Side-chain swaps in a nanobody designed against a Vibrio CENP-V/GFA domain-containing protein

Target, possibly a single domain of the protein: MANTGKCLCGNVSLTVESVTGEVLACHCQSCRRWASGAFMPFNAGESIALDGVDSIKIHQSSDHGERAFCSNCGSSLYFFYKPDSTYMVSTGLFEDTSSFSLTKQIFTEEKPSFYELS

Starting nanobody, numbered sequentially rather than by an antibody scheme: EVQLVESGGGLVQPGGSLRLSCAASGVTFSNSVMGWFRQAPGKGREFVATHKKTKKKERTNYADSVKGRFTISRDNAGNSVYLQMNSLRAEDTAVYYCLFLDLEDGFVTDEDLYWGQGTQVTVSS

Computed backbone of the complex, before any changes:
Amino acid sequence: MANTGKCLCGNVSLTVESVTGEVLACHCQSCRRWASGAFMPFNAGESIALDGVDSIKIHQSSDHGERAFCSNCGSSLYFFYKPDSTYMVSTGLFEDTSSFSLTKQIFTEEKPSFYELS
Amino acid sequence: EVQLVESGGGLVQPGGSLRLSCAASGVTFSNSVMGWFRQAPGKGREFVATHKKTKKKERTNYADSVKGRFTISRDNAGNSVYLQMNSLRAEDTAVYYCLFLDLEDGFVTDEDLYWGQGTQVTVSS
């Protein structure tokens, strides 16, 4: 299904209502420690469907956010932003990326100089 | 200028009730989140409840620790949000902060958040 992504080992599947195409790049240090580069999610809204929940671990990375990942393979799944209850879902989970477009970069003041995104 | 004024805090015994209010000014309510976080001594701010309003949707969300005991509501006419707190426990003791988040299409961050000054809730026998 085009709306379903999976982690590297396949234990976790994540389904969204739609893949809207707008992708964010976050350059903050927390995202770079987590993703080894910019974390590049899309906004999946307030609801997602998960399969393989026994392989999901959640880390409370700040007062306002949670980071979910696969406990078997380490794949980043999503960042949940508590103030607006929004799932920011990793684009890397999806095979079909033809609809994705990088439209915004945040925390660019924290971006290390060794890379650029255009 | 966004201003948030909390009220309704106080001292209450376990099992009691309080109703918190937050009046907002300088805001547009049609596409926003209002809600509550709380901070106990020596801890970070903890999510409590939010009311999200967009043109087509309204949705409430609660922390697991308060579900079934707390109810959030919003007064459209008065630009206010309320938190009805029932069956209060000692662990609910905290400063309760009203929040406002101005929603944009796409991505919002902590830079879009506004906070009130807080109101103290103390649950003690």

All structures and binding outcomes described here were computed, and none was measured in an experiment.

Step 1. V33A, in CDR1, was predicted to impair binding relative to the starting design. The binder's Val33 had packed against target Asp84, whereas alanine only grazed the neighbouring Pro83. Binder Leu101 gained a contact with target Tyr81, but this apparently did not compensate for the shorter side chain. Valine was retained.

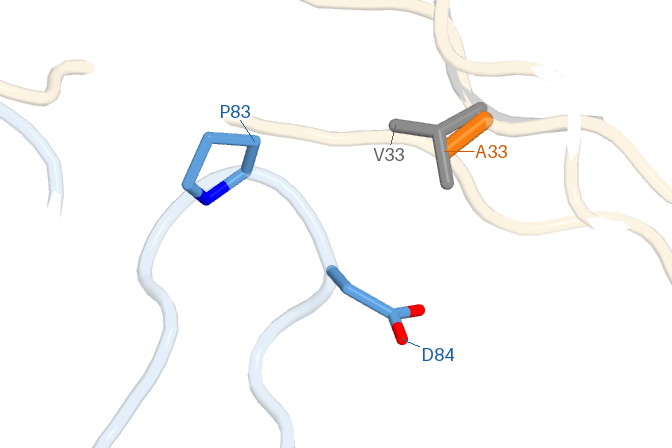
V33A beside target Pro83 and Asp84, with the old side chain in gray, the new one in orange and target residues in blue. Throughout, dashed lines are the polar contacts of just the one model drawn; the text follows the consensus of the predictions, so the two can differ.

Step 2. With T50F in CDR2 and L101M in CDR3, predicted binding was much weaker than for the starting design. Binder Thr50 had lain at the margin of target Pro83 and Ser85, and Leu101 had packed against Pro83 and Asp84. The variant could not be placed reliably on the target. An aromatic ring may have crowded this region, or flexible methionine may have fitted less well than branched leucine. Neither swap was kept.

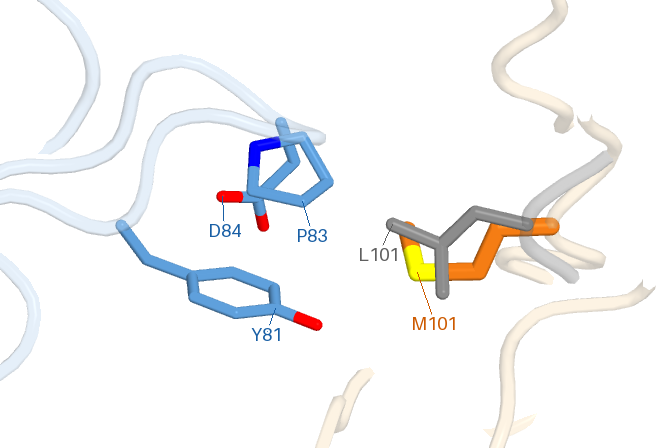
L101M with target Tyr81, Pro83 and Asp84, the variant overlaid on the earlier design's pose.

Step 3. L103I, in CDR3, was predicted to improve binding and gave a new running best. Leucine and isoleucine both made only marginal contact with target Asp84, while binder Glu111 gained packing against target Phe107. Branching closer to the backbone may have adjusted the shape of CDR3, although the contacts at the swapped position did not explain the gain.

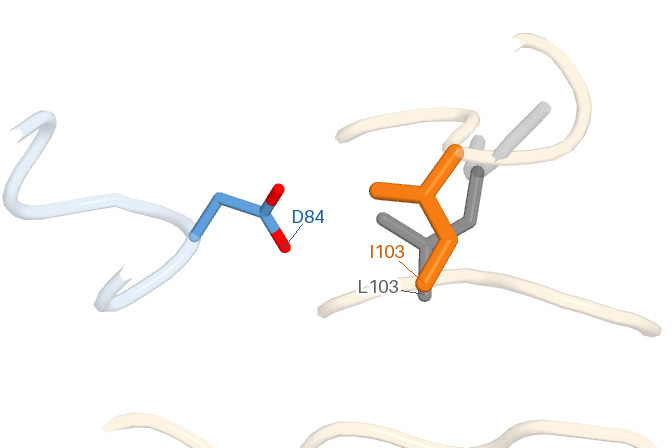
L103I next to target Asp84.

Step 4. K53R in CDR2, together with V108P in CDR3, was predicted to strengthen binding, and both were carried forward. Binder position 53 had no persistent target contact with either side chain. Val108 had packed against target Tyr81 and Asp84, and proline kept only the Asp84 contact. Meanwhile, binder Leu101 picked up Tyr81, and binder Lys52 shifted its packing from target Glu46 to Asp84. Proline restricts the backbone and may have steadied CDR3, but the contributions of the two swaps were not separated.

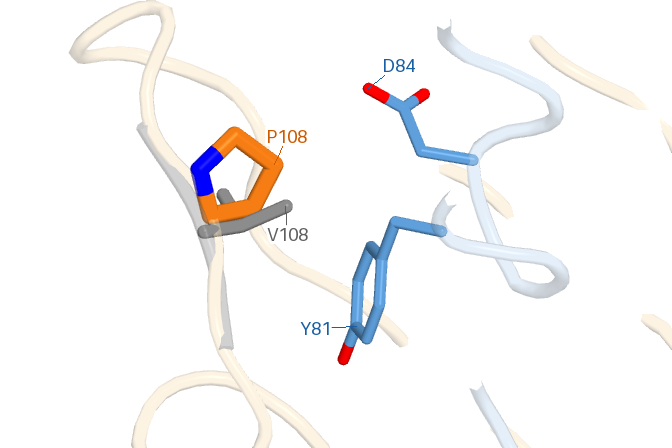
V108P with target Tyr81 and Asp84.

Step 5. R59K, in CDR2, was predicted to be neutral. Like the binder's arginine, lysine packed against Glu46 in a target loop and formed a salt bridge with it, consistent with either long, positive side chain serving here. The running best kept Arg59.

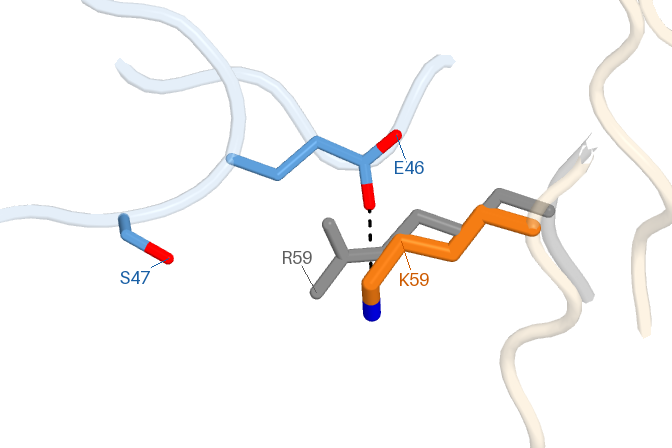
R59K with target Glu46 and Ser47.

Step 6. R59M left predicted binding essentially unchanged. Methionine preserved the packing against target Glu46 but could not form the salt bridge, and binder Lys57 formed one instead. A charge at position 59 therefore appeared dispensable, at least with a nearby lysine available to take over. Arg59 again stayed.

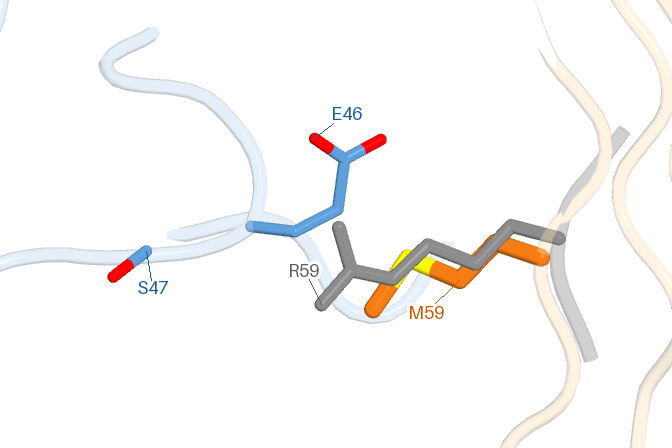
R59M with target Glu46 and Ser47.

Step 7. The combination of K52N in CDR2 with F107Q and P108K in CDR3 scored far below the running best and was discarded. Binder Lys52 had formed salt bridges with target Glu46 and Asp84, plus a hydrogen bond to the Asp84 backbone. Binder Phe107 had covered a strand surface made of target Glu22, Val23, Leu24, Met88 and Lys104, and Pro108 had rested on Asp84. No dependable binding geometry emerged for the variant. Removing the bridging charge, the aromatic ring or the proline constraint could each have contributed.

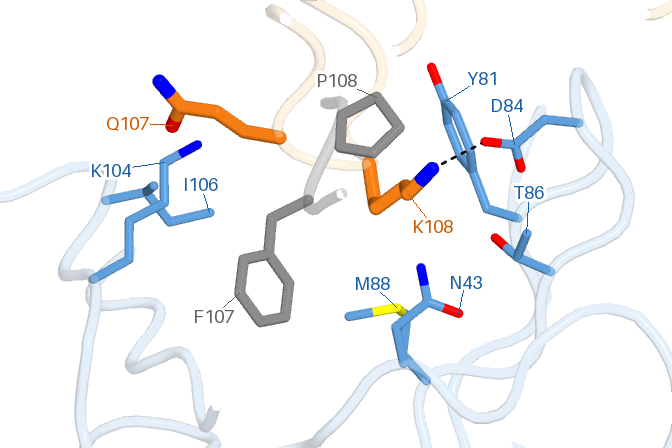
F107Q and P108K with target Asn43, Tyr81, Asp84, Thr86, Met88, Lys104 and Ile106.

Step 8. R53K in CDR2, with I103A and G106L in CDR3, was predicted to be strongly deleterious. Binder position 53 remained without a stable contact, and Ala103 lost the faint contact that isoleucine had made with target Asp84. Leu106 preserved glycine's backbone hydrogen bond to target Asn43 and added packing against Glu22, while target Tyr81 exchanged binder Leu101 for Pro108 as a packing partner. These modest changes did not account for the size of the loss, though replacing glycine may have strained the loop. None of the swaps was adopted.

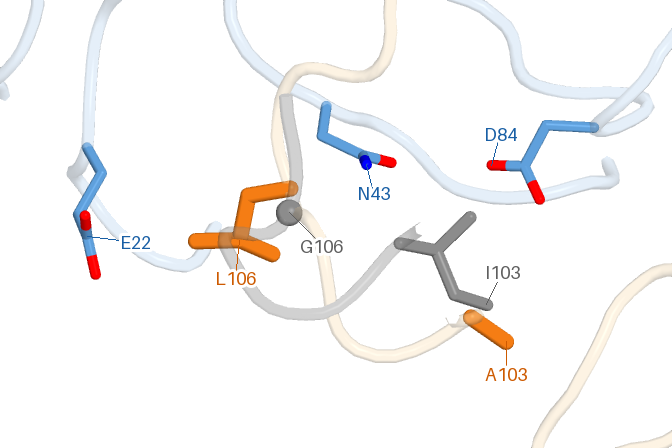
G106L and I103A with target Glu22, Asn43 and Asp84.

Step 9. T109K and L113R, both in CDR3, were together predicted to weaken binding sharply. Binder Thr109 had hydrogen-bonded to target Tyr81 through the backbone and packed against target Phe107, and binder Leu113 had packed against Pro83. The variant's position on the target was uncertain. Long, charged side chains plausibly suited these ring surfaces poorly, although neither swap was tested alone. The running best was unchanged.

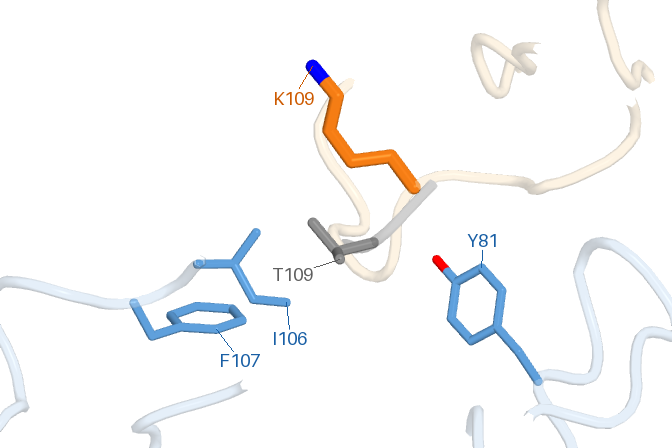
T109K with target Tyr81, Ile106 and Phe107, the variant superimposed on the earlier design's pose.

Step 10. For D110S, in CDR3, predicted binding was far weaker. Binder Asp110 had hydrogen-bonded to target His64 and Tyr81, packed against His64 and made a backbone hydrogen bond to Tyr81. Serine merely brushed target Tyr81 and Phe107. Binder Phe37 also lost its packing on His64, and Lys52 lost its packing and hydrogen bond with Asp84. New contacts from binder Thr109 and Glu111 to target Ile106, and from Glu111 to the target Phe107 backbone, did not offset these losses. The carboxylate, which can accept several hydrogen bonds, thus appeared to position the wider interface, and it was retained.

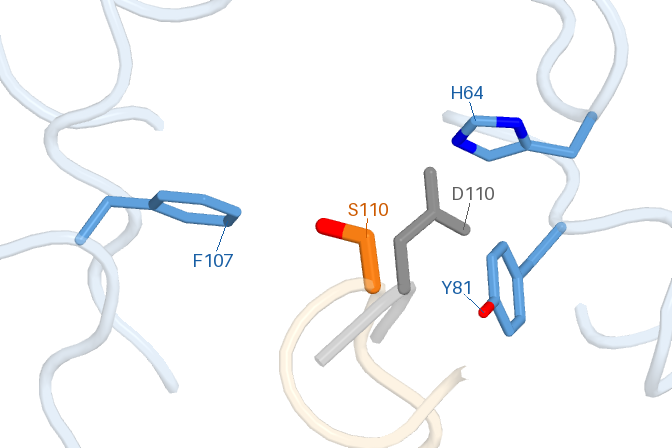
D110S with target His64, Tyr81 and Phe107.

Step 11. P108L, in CDR3, was predicted to impair binding severely and was not kept. Binder Pro108 had packed against target Asp84, but the leucine variant yielded no reliable model of the complex. Because valine had supported a modelled interface here earlier, proline was evidently not essential. Leucine may have been too long, or less able than either to restrict the backbone.

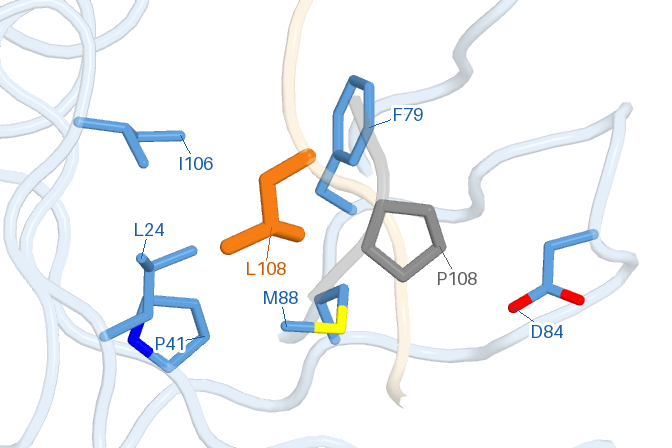
P108L with target Leu24, Pro41, Phe79, Asp84, Met88 and Ile106, the variant overlaid on the earlier design's pose.

Step 12. A variant carrying K52R in CDR2 and D110T and L113Y in CDR3 scored well below the running best, which it did not replace. The swaps altered the binder's lysine between target Glu46 and Asp84, its aspartate at His64 and Tyr81, and its leucine on Pro83. The new contacts could not be modelled with confidence. Given step 10, loss of the carboxylate was a likely contributor, so the result said little about arginine or tyrosine individually.

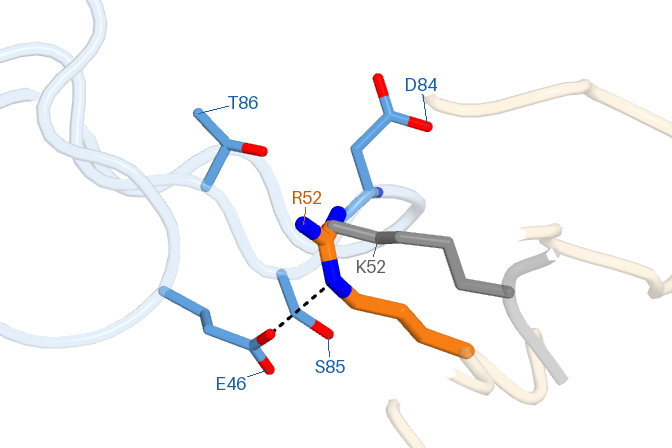
K52R with target Glu46, Asp84, Ser85 and Thr86.

Step 13. S30R in CDR1, K57G in CDR2 and D105S in CDR3 were jointly predicted to be beneficial, and all three entered the running best. Binder positions 30 and 57 made no lasting target contact before or after. Binder Asp105 had formed a salt bridge with target Lys104, which serine only skimmed. The contacts did not explain the gain, but the set evidently did not need this salt bridge.

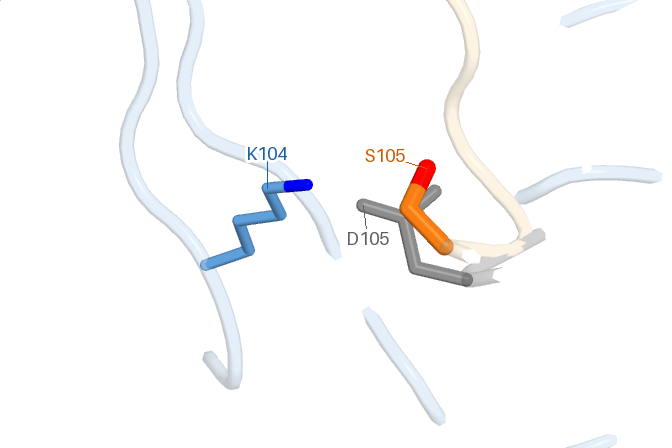
D105S beside target Lys104.

Step 14. I103A, in CDR3, was predicted to weaken binding when made alone, and isoleucine stayed. Both binder side chains made only slight contact with target Asp84. Together with step 3, this suggested that the bulk and branching of isoleucine supported the loop itself. The swap may also have contributed to the larger loss in step 8.

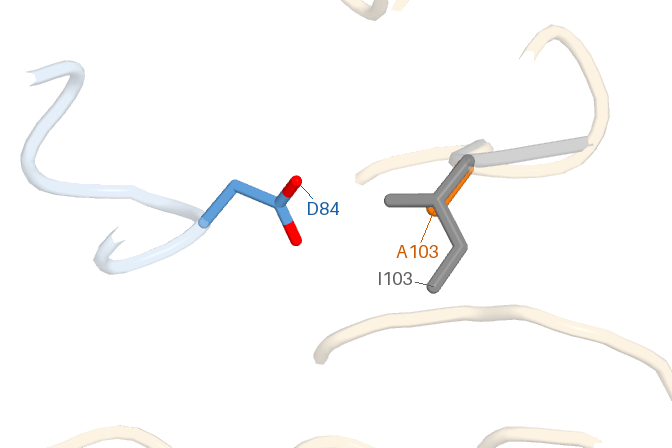
I103A next to target Asp84.

Step 15. With G106M and T109L, both in CDR3, predicted binding was much weaker, and the pair was dropped. Binder Gly106 and Thr109 had made backbone hydrogen bonds to target Asn43 and Tyr81, respectively, and Thr109 had packed against target Phe107. The variant had no well-defined placement. Larger side chains may have disturbed the loop geometry behind these bonds, as steps 8 and 9 also suggested, although neither position was ever changed alone.

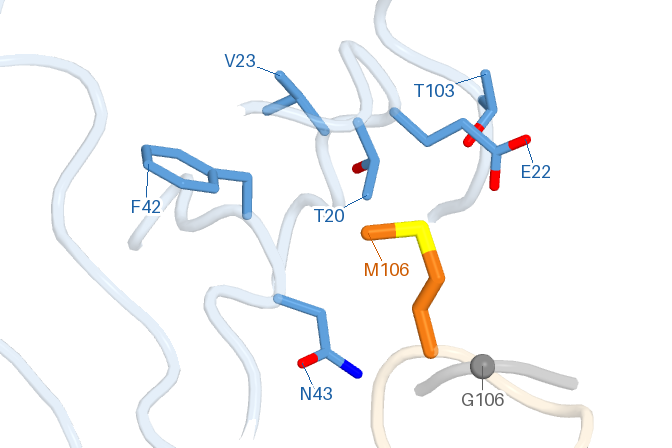
G106M with target Thr20, Glu22, Val23, Phe42, Asn43 and Thr103.

The best design overall came from step 13 and carried S30R, K53R, K57G, L103I, D105S and V108P. Its interface was modelled with confidence, and its predicted binding was much stronger than that of the starting design.

Final nanobody: EVQLVESGGGLVQPGGSLRLSCAASGVTFRNSVMGWFRQAPGKGREFVATHKRTKKGERTNYADSVKGRFTISRDNAGNSVYLQMNSLRAEDTAVYYCLFLDIESGFPTDEDLYWGQGTQVTVSS

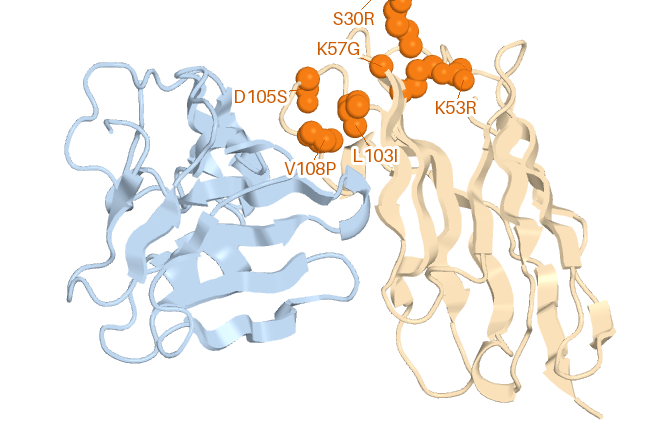
The final complex, with the target in pale blue, the binder in pale orange and side chains that differ from the start as orange spheres.

For this target, the predictions favored a binder that surrounded the stretch from Tyr81 to Asp84 while engaging His64. Single swaps supported aspartate at binder position 110 for hydrogen bonding to target His64 and Tyr81, proline over leucine at 108, valine over alanine at 33, and isoleucine over leucine or alanine at 103. Binder position 59 tolerated arginine, lysine or methionine against target Glu46.

Less directly, grouped swaps and modelled contacts favored binder Lys52 between target Glu46 and Asp84, aromatic Phe107 over target Leu24 and Met88, and Leu101 and Leu113 against target Pro83. They also favored compact binder residues at the backbone hydrogen bonds, namely Gly106 and Thr109. The framework contributed through Phe37 and Trp115 on target His64, Arg45 at Asp63, and Asn61 at Glu46 and Ser85. Above all, the predictions argued against removing the binder's Asp110 carboxylate or introducing long side chains at positions 106, 108 and 109.